User: The target is the phosphohistidine phosphatase SixA from unclassified Ignavibacteria.

Target sequence: MNLYLIRHGDAEPISPTKSDHKRELTPKGKGSIRKAAEGWKKIIKSFDIIAASPLTRAVQTAEIIVEVFNYKEKVITDKRITSGAKFEDFKDFIKSFDEDVIAIVGHEPDMSRHLSALVSSSGSYVEFKKGSIAKIKFEGKVRASGGTLEFLIPSELFK

Starting minibinder: MEKFSEVEEYPGKDVRIEYRYEGGRYTLSIYSKDGEKLASVVATNEEDFKKILKVVKEYLKKRR

Co-folded model of the target and the binder:
């Protein structure tokens, strides 16, 4: 199975008049995600599942990816992949699918923490910038320390 | 002995790229003319890295 972890794009700053859950992508964030996804499409054929944190900025990021990849299904949202979700819940969410190619749009520090738990790596630091995508390969179902990080691409690569 | 390193200049974009292979890891870095690292990619799969490198080179050759 191939798992793709994606950090949402640039979003509005924290505001006293808008809850964190409703913070949206900036115009810059929308543009950079679209450019990045167009580049990803030249490297990744398709996704079987696109899932996102229920937070608006993650859903918006996922929907741009839907448009670029011409994905025909609905984006799945789930609290097990929201900001602050425990690794076990994140893992259980992914294990609930039989599909081979799964994309998850989420947040930092979650993406770095989940990536670290999935890969048997020794200690090399991996920076997970906004709009980055990581590919992790498993021989079977997702499991702790069972994945191989095949690449990590920052959105800046495609400007 | 199974390692390589390459540097390619893109004067029209004021950047250079460095890419290397060592110990099962492919690295691509983009630097500004002033030496600032603008972006980097790590890959462990050769086919994926070749695709990534091709896409980056295409973007750097286009006028924007």
């Amino acid at each position: 199975m191939n798992l793709y972890l994606i950090r949402h794009g640039d979003a509005e700053p924290i505001s006293p008049t808008k809850s964190d859950h409703k913070r949206e992508l900036t115009p810059k964030g929308k543009g950079s995600i679209r450019k990045a996804a167009e580049g990803w499409k030249k490297i990744i054929k398709s996704f079987d599942i696109i899932a996102a944190s229920p937070l608006t900025r993650a859903v918006q990021t996922a929907e741009i990816i839907v448009e670029v990849f011409n994905y025909k299904e609905k984006v799945i949202t789930d609290k097990r992949i929201t900001s602050g979700a425990k690794f076990e819940d994140f893992k259980d969410f992914i294990k609930s699918f039989d599909e081979d190619v799964i994309a998850i749009v989420g947040h930092e520090p979650d993406m770095s923490r989940h990536l670290s738990a999935l890969v048997s790596s020794s200690g090399s630091y991996v920076e997970f910038k906004k709009g980055s995508i990581a590919k992790i390969k498993f021989e079977g179902k997702v499991r702790a320390s069972g994945g191989t990080l095949e690449f990590l691409i920052p959105s800046e690569l495609f400007k | 002995m199974e390692k390589f390193s390459e540097v390619e200049e893109y004067p029209g974009k004021d950047v250079r790229i460095e890419y290397r292979y060592e110990g099962g890891r492919y690295t691509l870095s983009i630097y500004s003319k002033d030496g600032e690292k603008l972006a980097s990619v790590v890959a462990t799969n050769e086919e994926d890295f070749k695709k990534i490198l091709k896409v980056v080179k295409e973007y750097l050759k286009k006028r924007r």

Model: All structures and outcomes here are computed predictions, with no experimental test behind them.

User: Is the interaction likely to be reinforced by the binder substitutions p.Ser40Tyr and p.Val41Ile?

Model: No, likely undermined. In the binder's fourth strand, Ser40 grazes target Leu152 and Pro154, while Val41 rests against target Ile153 and Leu157. The mutant has no reliable bound arrangement. Larger side chains may crowd this strand, but neither can be singled out.

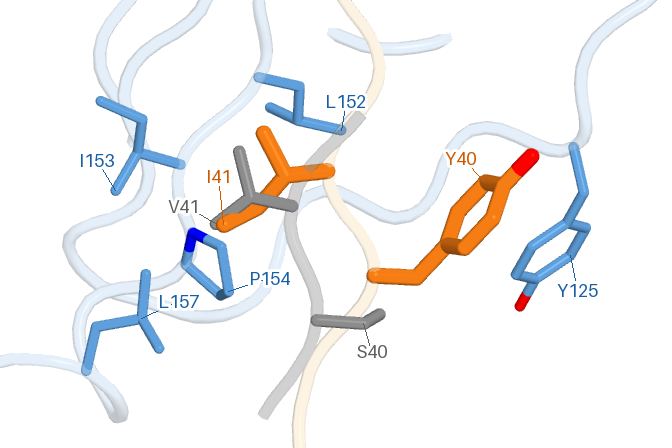
p.Ser40Tyr and p.Val41Ile near target Leu152, Ile153, Pro154 and Leu157, with old side chains gray, new ones orange and target residues blue. Throughout, dashed lines are the polar contacts of just the one model drawn; the text follows the consensus of the predictions, so the two can differ.

User: Does p.Asn45Thr cost us anything in binding?

Model: Yes, predicted binding drops. Binder loop residue Asn45 lies against target Glu150, and with threonine the complex becomes uncertain. Branching near the backbone may suit this loop poorly.

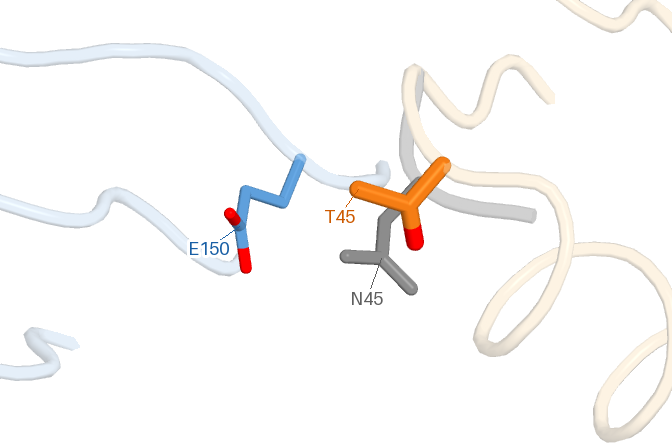
p.Asn45Thr beside target Glu150.

User: Does p.Val42Phe weaken binding?

Model: No, it is predicted to strengthen it. Binder Val42, in the fourth strand, makes a backbone hydrogen bond with target Leu152. Phenylalanine instead reaches target Leu149, plausibly covering more hydrophobic surface. Binder residues 43 to 45 lose some contacts, but its Val55 gains target Ile43 and its Glu58 forms a salt bridge with target Lys42. This becomes the working design.

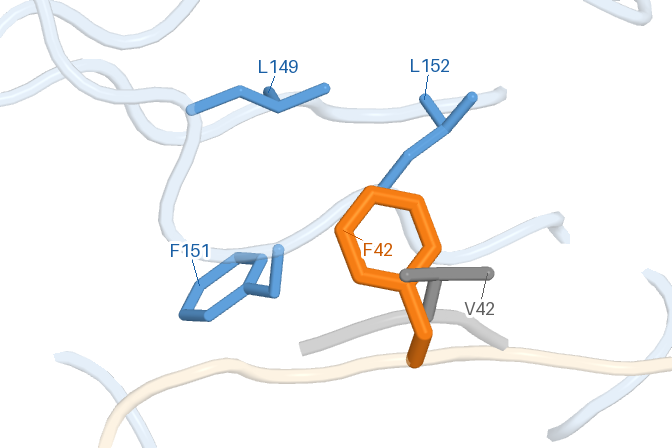
p.Val42Phe with target Leu149, Phe151 and Leu152.

User: How would p.Phe42Ile with p.Ile52Val change engagement with the target?

Model: It greatly weakens predicted engagement, leaving no dependable placement. Binder Phe42 covers target Leu149, and Ile52, on the binder's helix, nestles against target Ile43, Phe151 and Ile153. Both substitutions shrink hydrophobic contact residues, so either or both could be responsible.

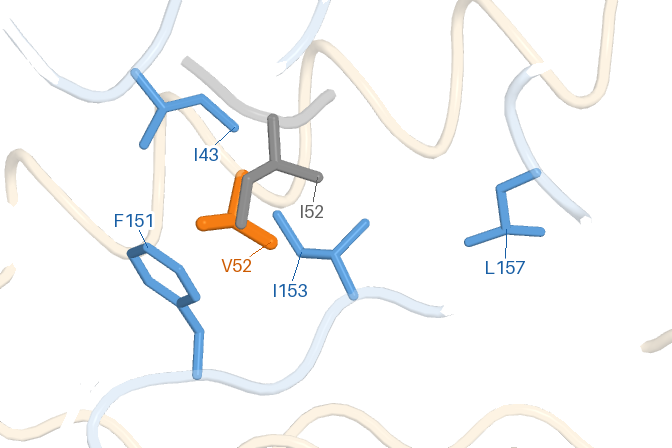
p.Ile52Val with target Ile43, Phe151, Ile153 and Leu157.

User: Is the p.Val55Ala mutant predicted to bind more strongly?

Model: No, it appears to bind more weakly, so valine stays. Both side chains at this binder helix position touch target Lys42, Ile43 and Phe158. Alanine may fill the space less well in this particular design.

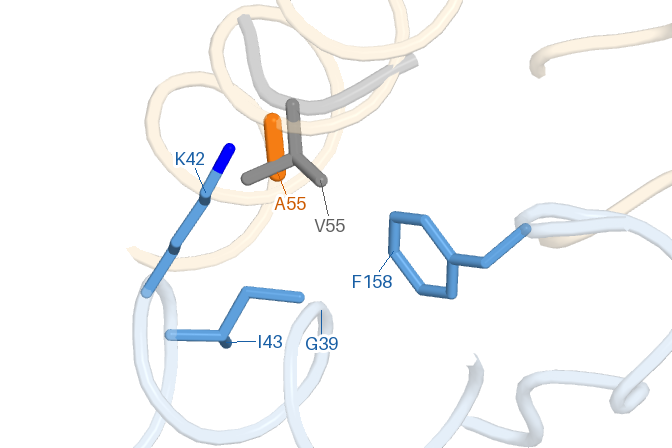
p.Val55Ala with target Lys42, Ile43 and Phe158.

User: Is the interaction likely to be reinforced by p.Val41Leu?

Model: No, likely undermined. Leucine keeps valine's contacts with target Ile153 and Leu157, and binder Phe42 gains a backbone hydrogen bond to target Leu152. Those contacts don't explain the decline, though extra bulk may fit poorly here.

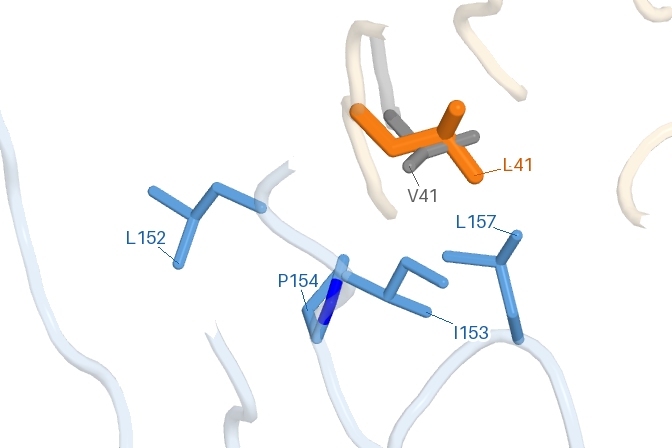
p.Val41Leu with target Ile153 and Leu157.

User: Does p.Asp48Asn cost us anything?

Model: Yes, some binding is predicted to be lost. Asp48, on the binder's helix, forms a salt bridge with target Lys135 but sits near the similarly charged target Glu150. Asparagine trades the bridge for a hydrogen bond to Glu150 and still touches target Phe151. The binder also gains hydrogen bonds to the target's backbone, so the cause is unclear.

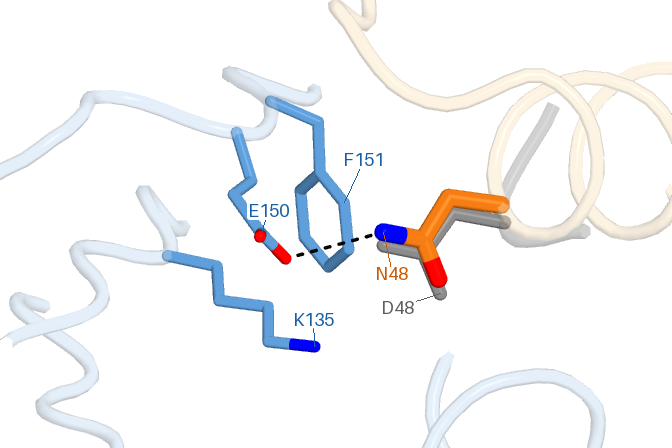
p.Asp48Asn with target Lys135, Glu150 and Phe151.

User: Does p.Thr44Tyr weaken binding?

Model: Yes, sharply, in the predictions. Binder Thr44, in the loop after the fourth strand, pairs backbone to backbone with target Glu150. With tyrosine, no convincing complex emerges, perhaps because the ring obstructs that close approach.

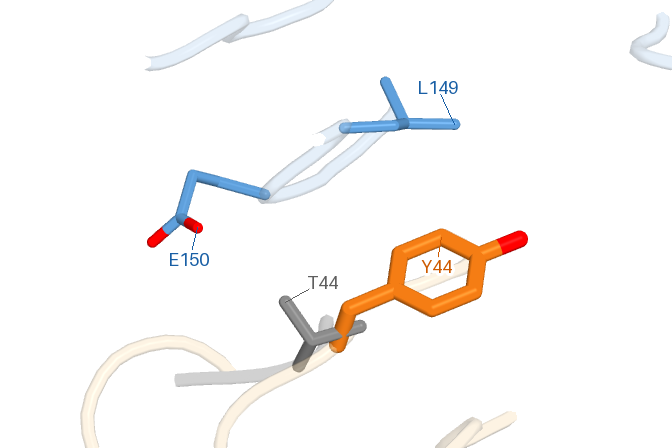
p.Thr44Tyr with target Leu149 and Glu150.

User: How would p.Ile30Val with p.Glu58Gln change engagement?

Model: It is expected to weaken it. Ile30, in the binder's third strand, brushes target Leu157, which valine no longer steadily reaches. On the binder's helix, neutral Gln58 keeps only a faint contact with target Lys42 in place of the salt bridge. Either loss could matter.

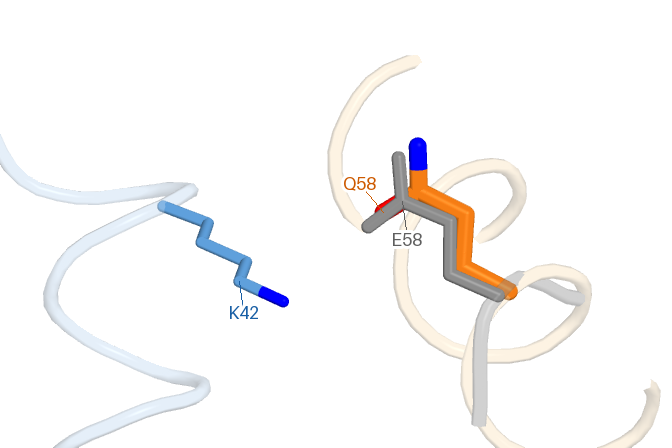
p.Glu58Gln beside target Lys42.

User: Is the mutant with p.Lys13Arg and p.Tyr59Asn predicted to bind more strongly?

Model: Yes, it appears to, and it becomes the working design. Binder loop residue Lys13 has no lasting target contact, whereas arginine hydrogen-bonds to the backbone of target Lys159. On the binder's helix, Tyr59 leans on target Phe158, while asparagine hydrogen-bonds to the backbones of Phe158 and Lys159. Polar partners may suit this end of the target chain, though the two contributions can't be separated.

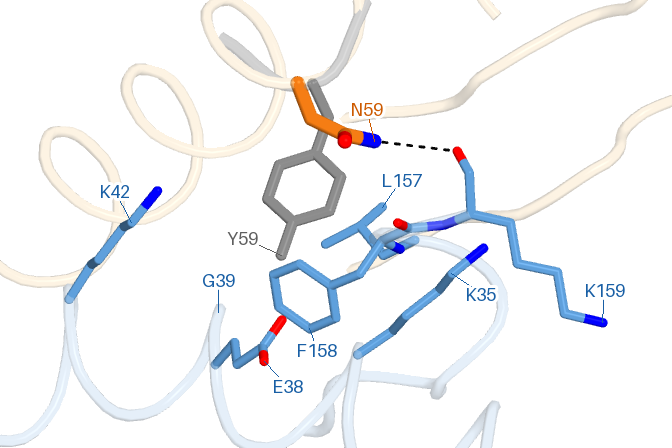
p.Tyr59Asn with target Lys42, Phe158 and Lys159.

User: Is the interaction likely to be reinforced by p.Ile52Leu?

Model: No, likely badly undermined. Leucine keeps target Ile43 and Ile153 but swaps Phe151 for Leu157, and binder Val41 picks up target Pro154. Since leucine and isoleucine are equal in size, shape and the contact with Phe151 probably matter.

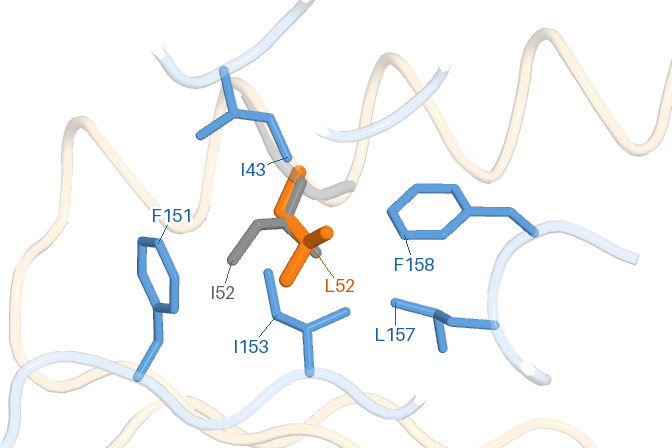
p.Ile52Leu with target Ile43, Phe151, Ile153 and Leu157.

User: Does p.Arg25Leu cost us anything?

Model: No, predicted binding holds, though without a gain the substitution isn't kept. Neither side chain at this spot in the binder's third strand contacts the target consistently. Binder Phe42 picks up target Phe151, to no evident benefit.

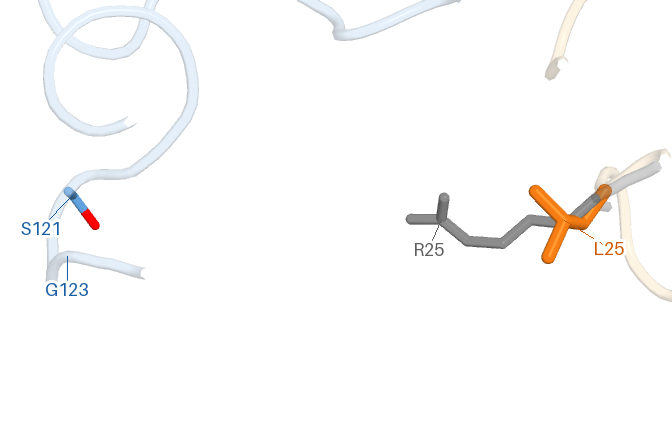
p.Arg25Leu with target Ser121 and Gly123.

User: Does p.Arg64Lys weaken binding?

Model: No, modelled binding looks unaffected, and arginine stays. The binder's terminal Arg64 touches target Lys159 and hydrogen-bonds to its backbone, but lies near positively charged target Lys35. Lysine makes no steady contact, so the lost attraction and relieved repulsion may cancel.

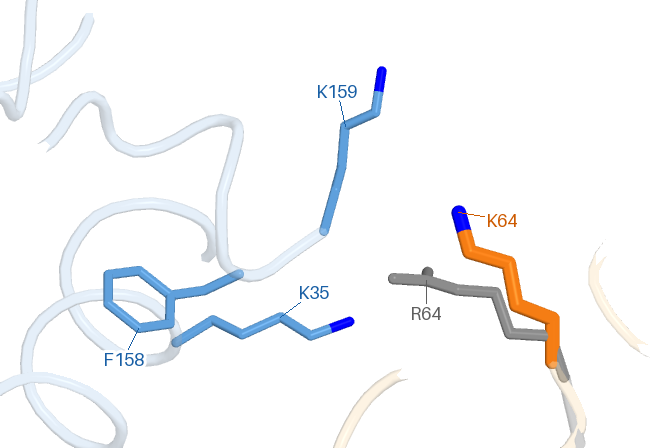
p.Arg64Lys with target Lys35 and Lys159.

User: How would p.Ser40Met with p.Ile52Val change engagement?

Model: It weakens predicted engagement greatly. Binder Met40 only skims target Leu152 and Pro154, adding little over serine. Binder Val52 keeps target Ile43 but loses Phe151 and Ile153. That loss is the likelier cause, given the leucine result at 52, but this pair doesn't isolate it.

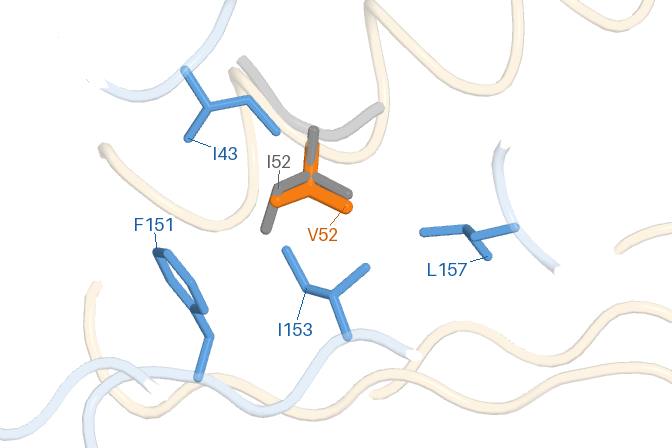
p.Ile52Val with target Ile43, Phe151 and Ile153.

User: Is the p.Val41Gly mutant predicted to bind more strongly?

Model: Yes, it appears to, making it the working design. Valine's packing against target Ile153 and Leu157 gives way to light contacts along target residues 152 to 154 and Leu157. Binder Leu28 now meets Leu157 and binder Phe42 regains its backbone bond to Leu152, although binder Asn59 loses its bond to target Lys159. Removing the side chain may let the binder settle closer, consistent with both larger residues faring worse here.

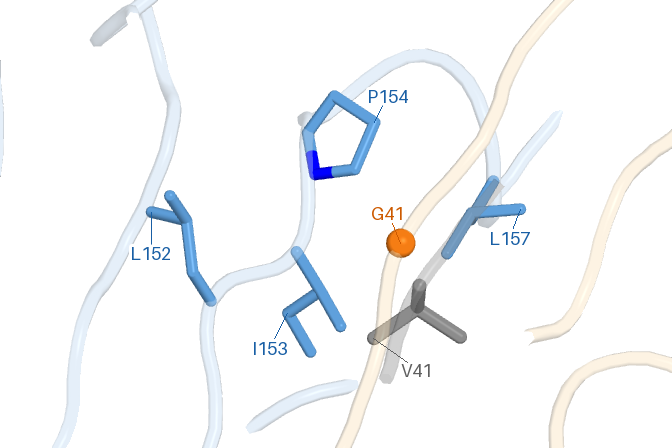
p.Val41Gly with target Leu152, Ile153, Pro154 and Leu157.

User: Is the interaction likely to be reinforced by p.Arg25Ile and p.Asn59Thr?

Model: No, likely left as is, and neither is adopted. Binder position 25 still has no steady partner. Binder Asn59 now only brushes target Lys42, Phe158 and Lys159, while threonine sits against Phe158, apparently an even trade.

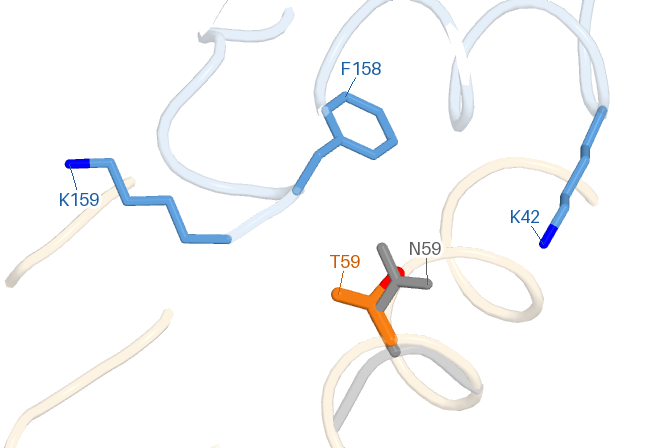
p.Asn59Thr with target Lys42, Phe158 and Lys159.

User: Does p.Phe42Asp cost us anything?

Model: Yes, a great deal of predicted binding. Aspartate keeps the backbone bond to target Leu152 but loses the ring's packing on target Leu149 and Leu152, and the binder shifts position. A charge is probably a poor match for these leucines.

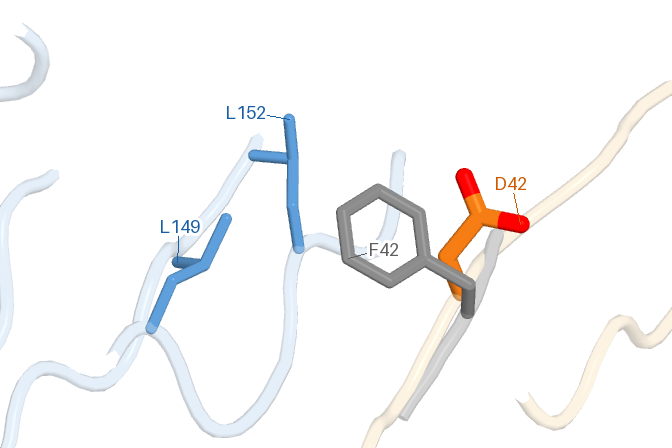
p.Phe42Asp with target Leu149 and Leu152.

User: Does p.Asp48Ala weaken binding?

Model: No, predicted binding looks unaffected, and aspartate stays. Alanine gives up the bridge to target Lys135 and only grazes target Glu150 and Phe151, but it also removes the repulsion from Glu150. The bridge thus seems dispensable, and its loss alone is unlikely to explain the asparagine result.

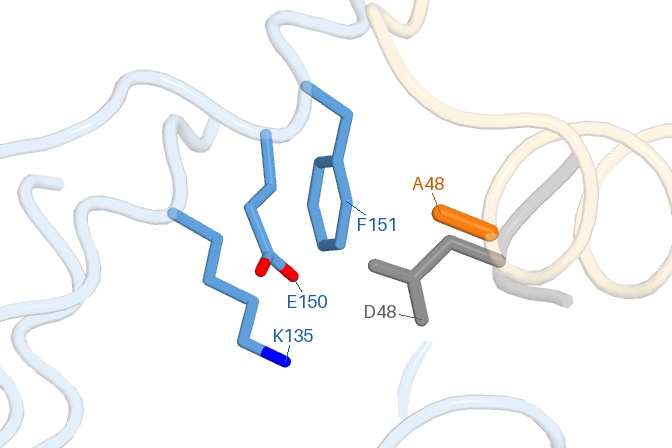
p.Asp48Ala with target Lys135, Glu150 and Phe151.

User: How would p.Val55Ala with p.Arg64Gln change engagement?

Model: It is predicted to strengthen it, and both are kept. Binder Ala55 retains target Lys42 and Ile43 while releasing Gly39 and Phe158. Binder Val56 and Asn59 now engage Phe158, and binder Glu58 bridges to Lys42. Neutral Gln64 lightly touches target Lys35 and Lys159, without arginine's repulsion from Lys35. Ala55 alone was unfavorable earlier, so the gain may come from glutamine, the combination or the changed surroundings.

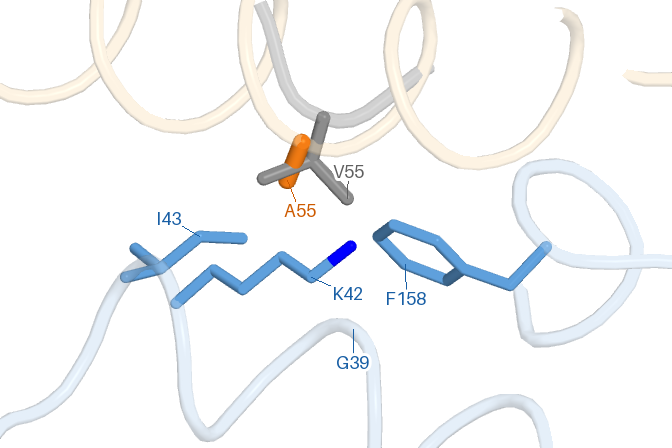
p.Val55Ala with target Gly39, Lys42, Ile43 and Phe158.

User: Which design is best overall?

Model: This last mutant, which has a confidently modelled interface and is predicted to bind far better than the start. It carries p.Lys13Arg, p.Val41Gly, p.Val42Phe, p.Val55Ala, p.Tyr59Asn and p.Arg64Gln.

Final sequence: MEKFSEVEEYPGRDVRIEYRYEGGRYTLSIYSKDGEKLASGFATNEEDFKKILKAVKENLKKRQ

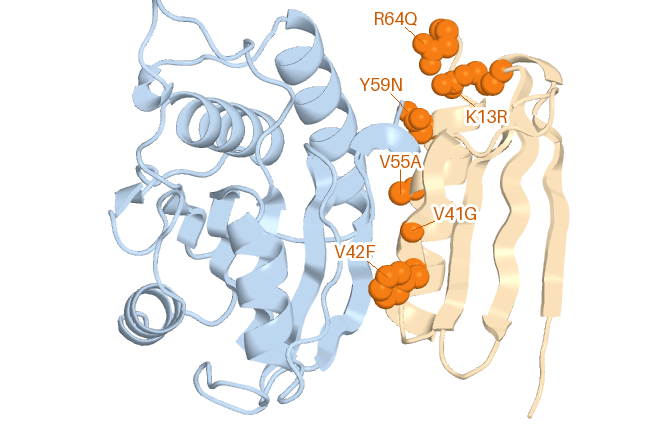
The final complex, with the target pale blue, the binder pale orange and side chains that differ from the start as orange spheres.

User: What does this target want from a binder?

Model: The predictions favor backbone pairing with target Glu150 and Leu152, surrounded by well-fitted hydrophobic packing. On the binder, that means phenylalanine at 42 over the target's leucines, compact threonine at 44, and isoleucine at 52 against target Ile43, Phe151 and Ile153. Glycine is preferred at 41, with binder Leu28, Ile30, Ala39 and Val56 covering target Leu157.

At the edges, the favored design keeps Asn45, pairs Glu58 with target Lys42, offers Arg13 and Asn59 to the target's terminal backbone, and combines Ala55 with neutral Gln64. Support for most of these comes from paired substitutions. Binder position 25 is tolerant, and 48 accepts aspartate or alanine.

The predictions argue against bulk at binder positions 41 and 44, aspartate at 42, threonine at 45, asparagine at 48, and even conservative replacement of Ile52.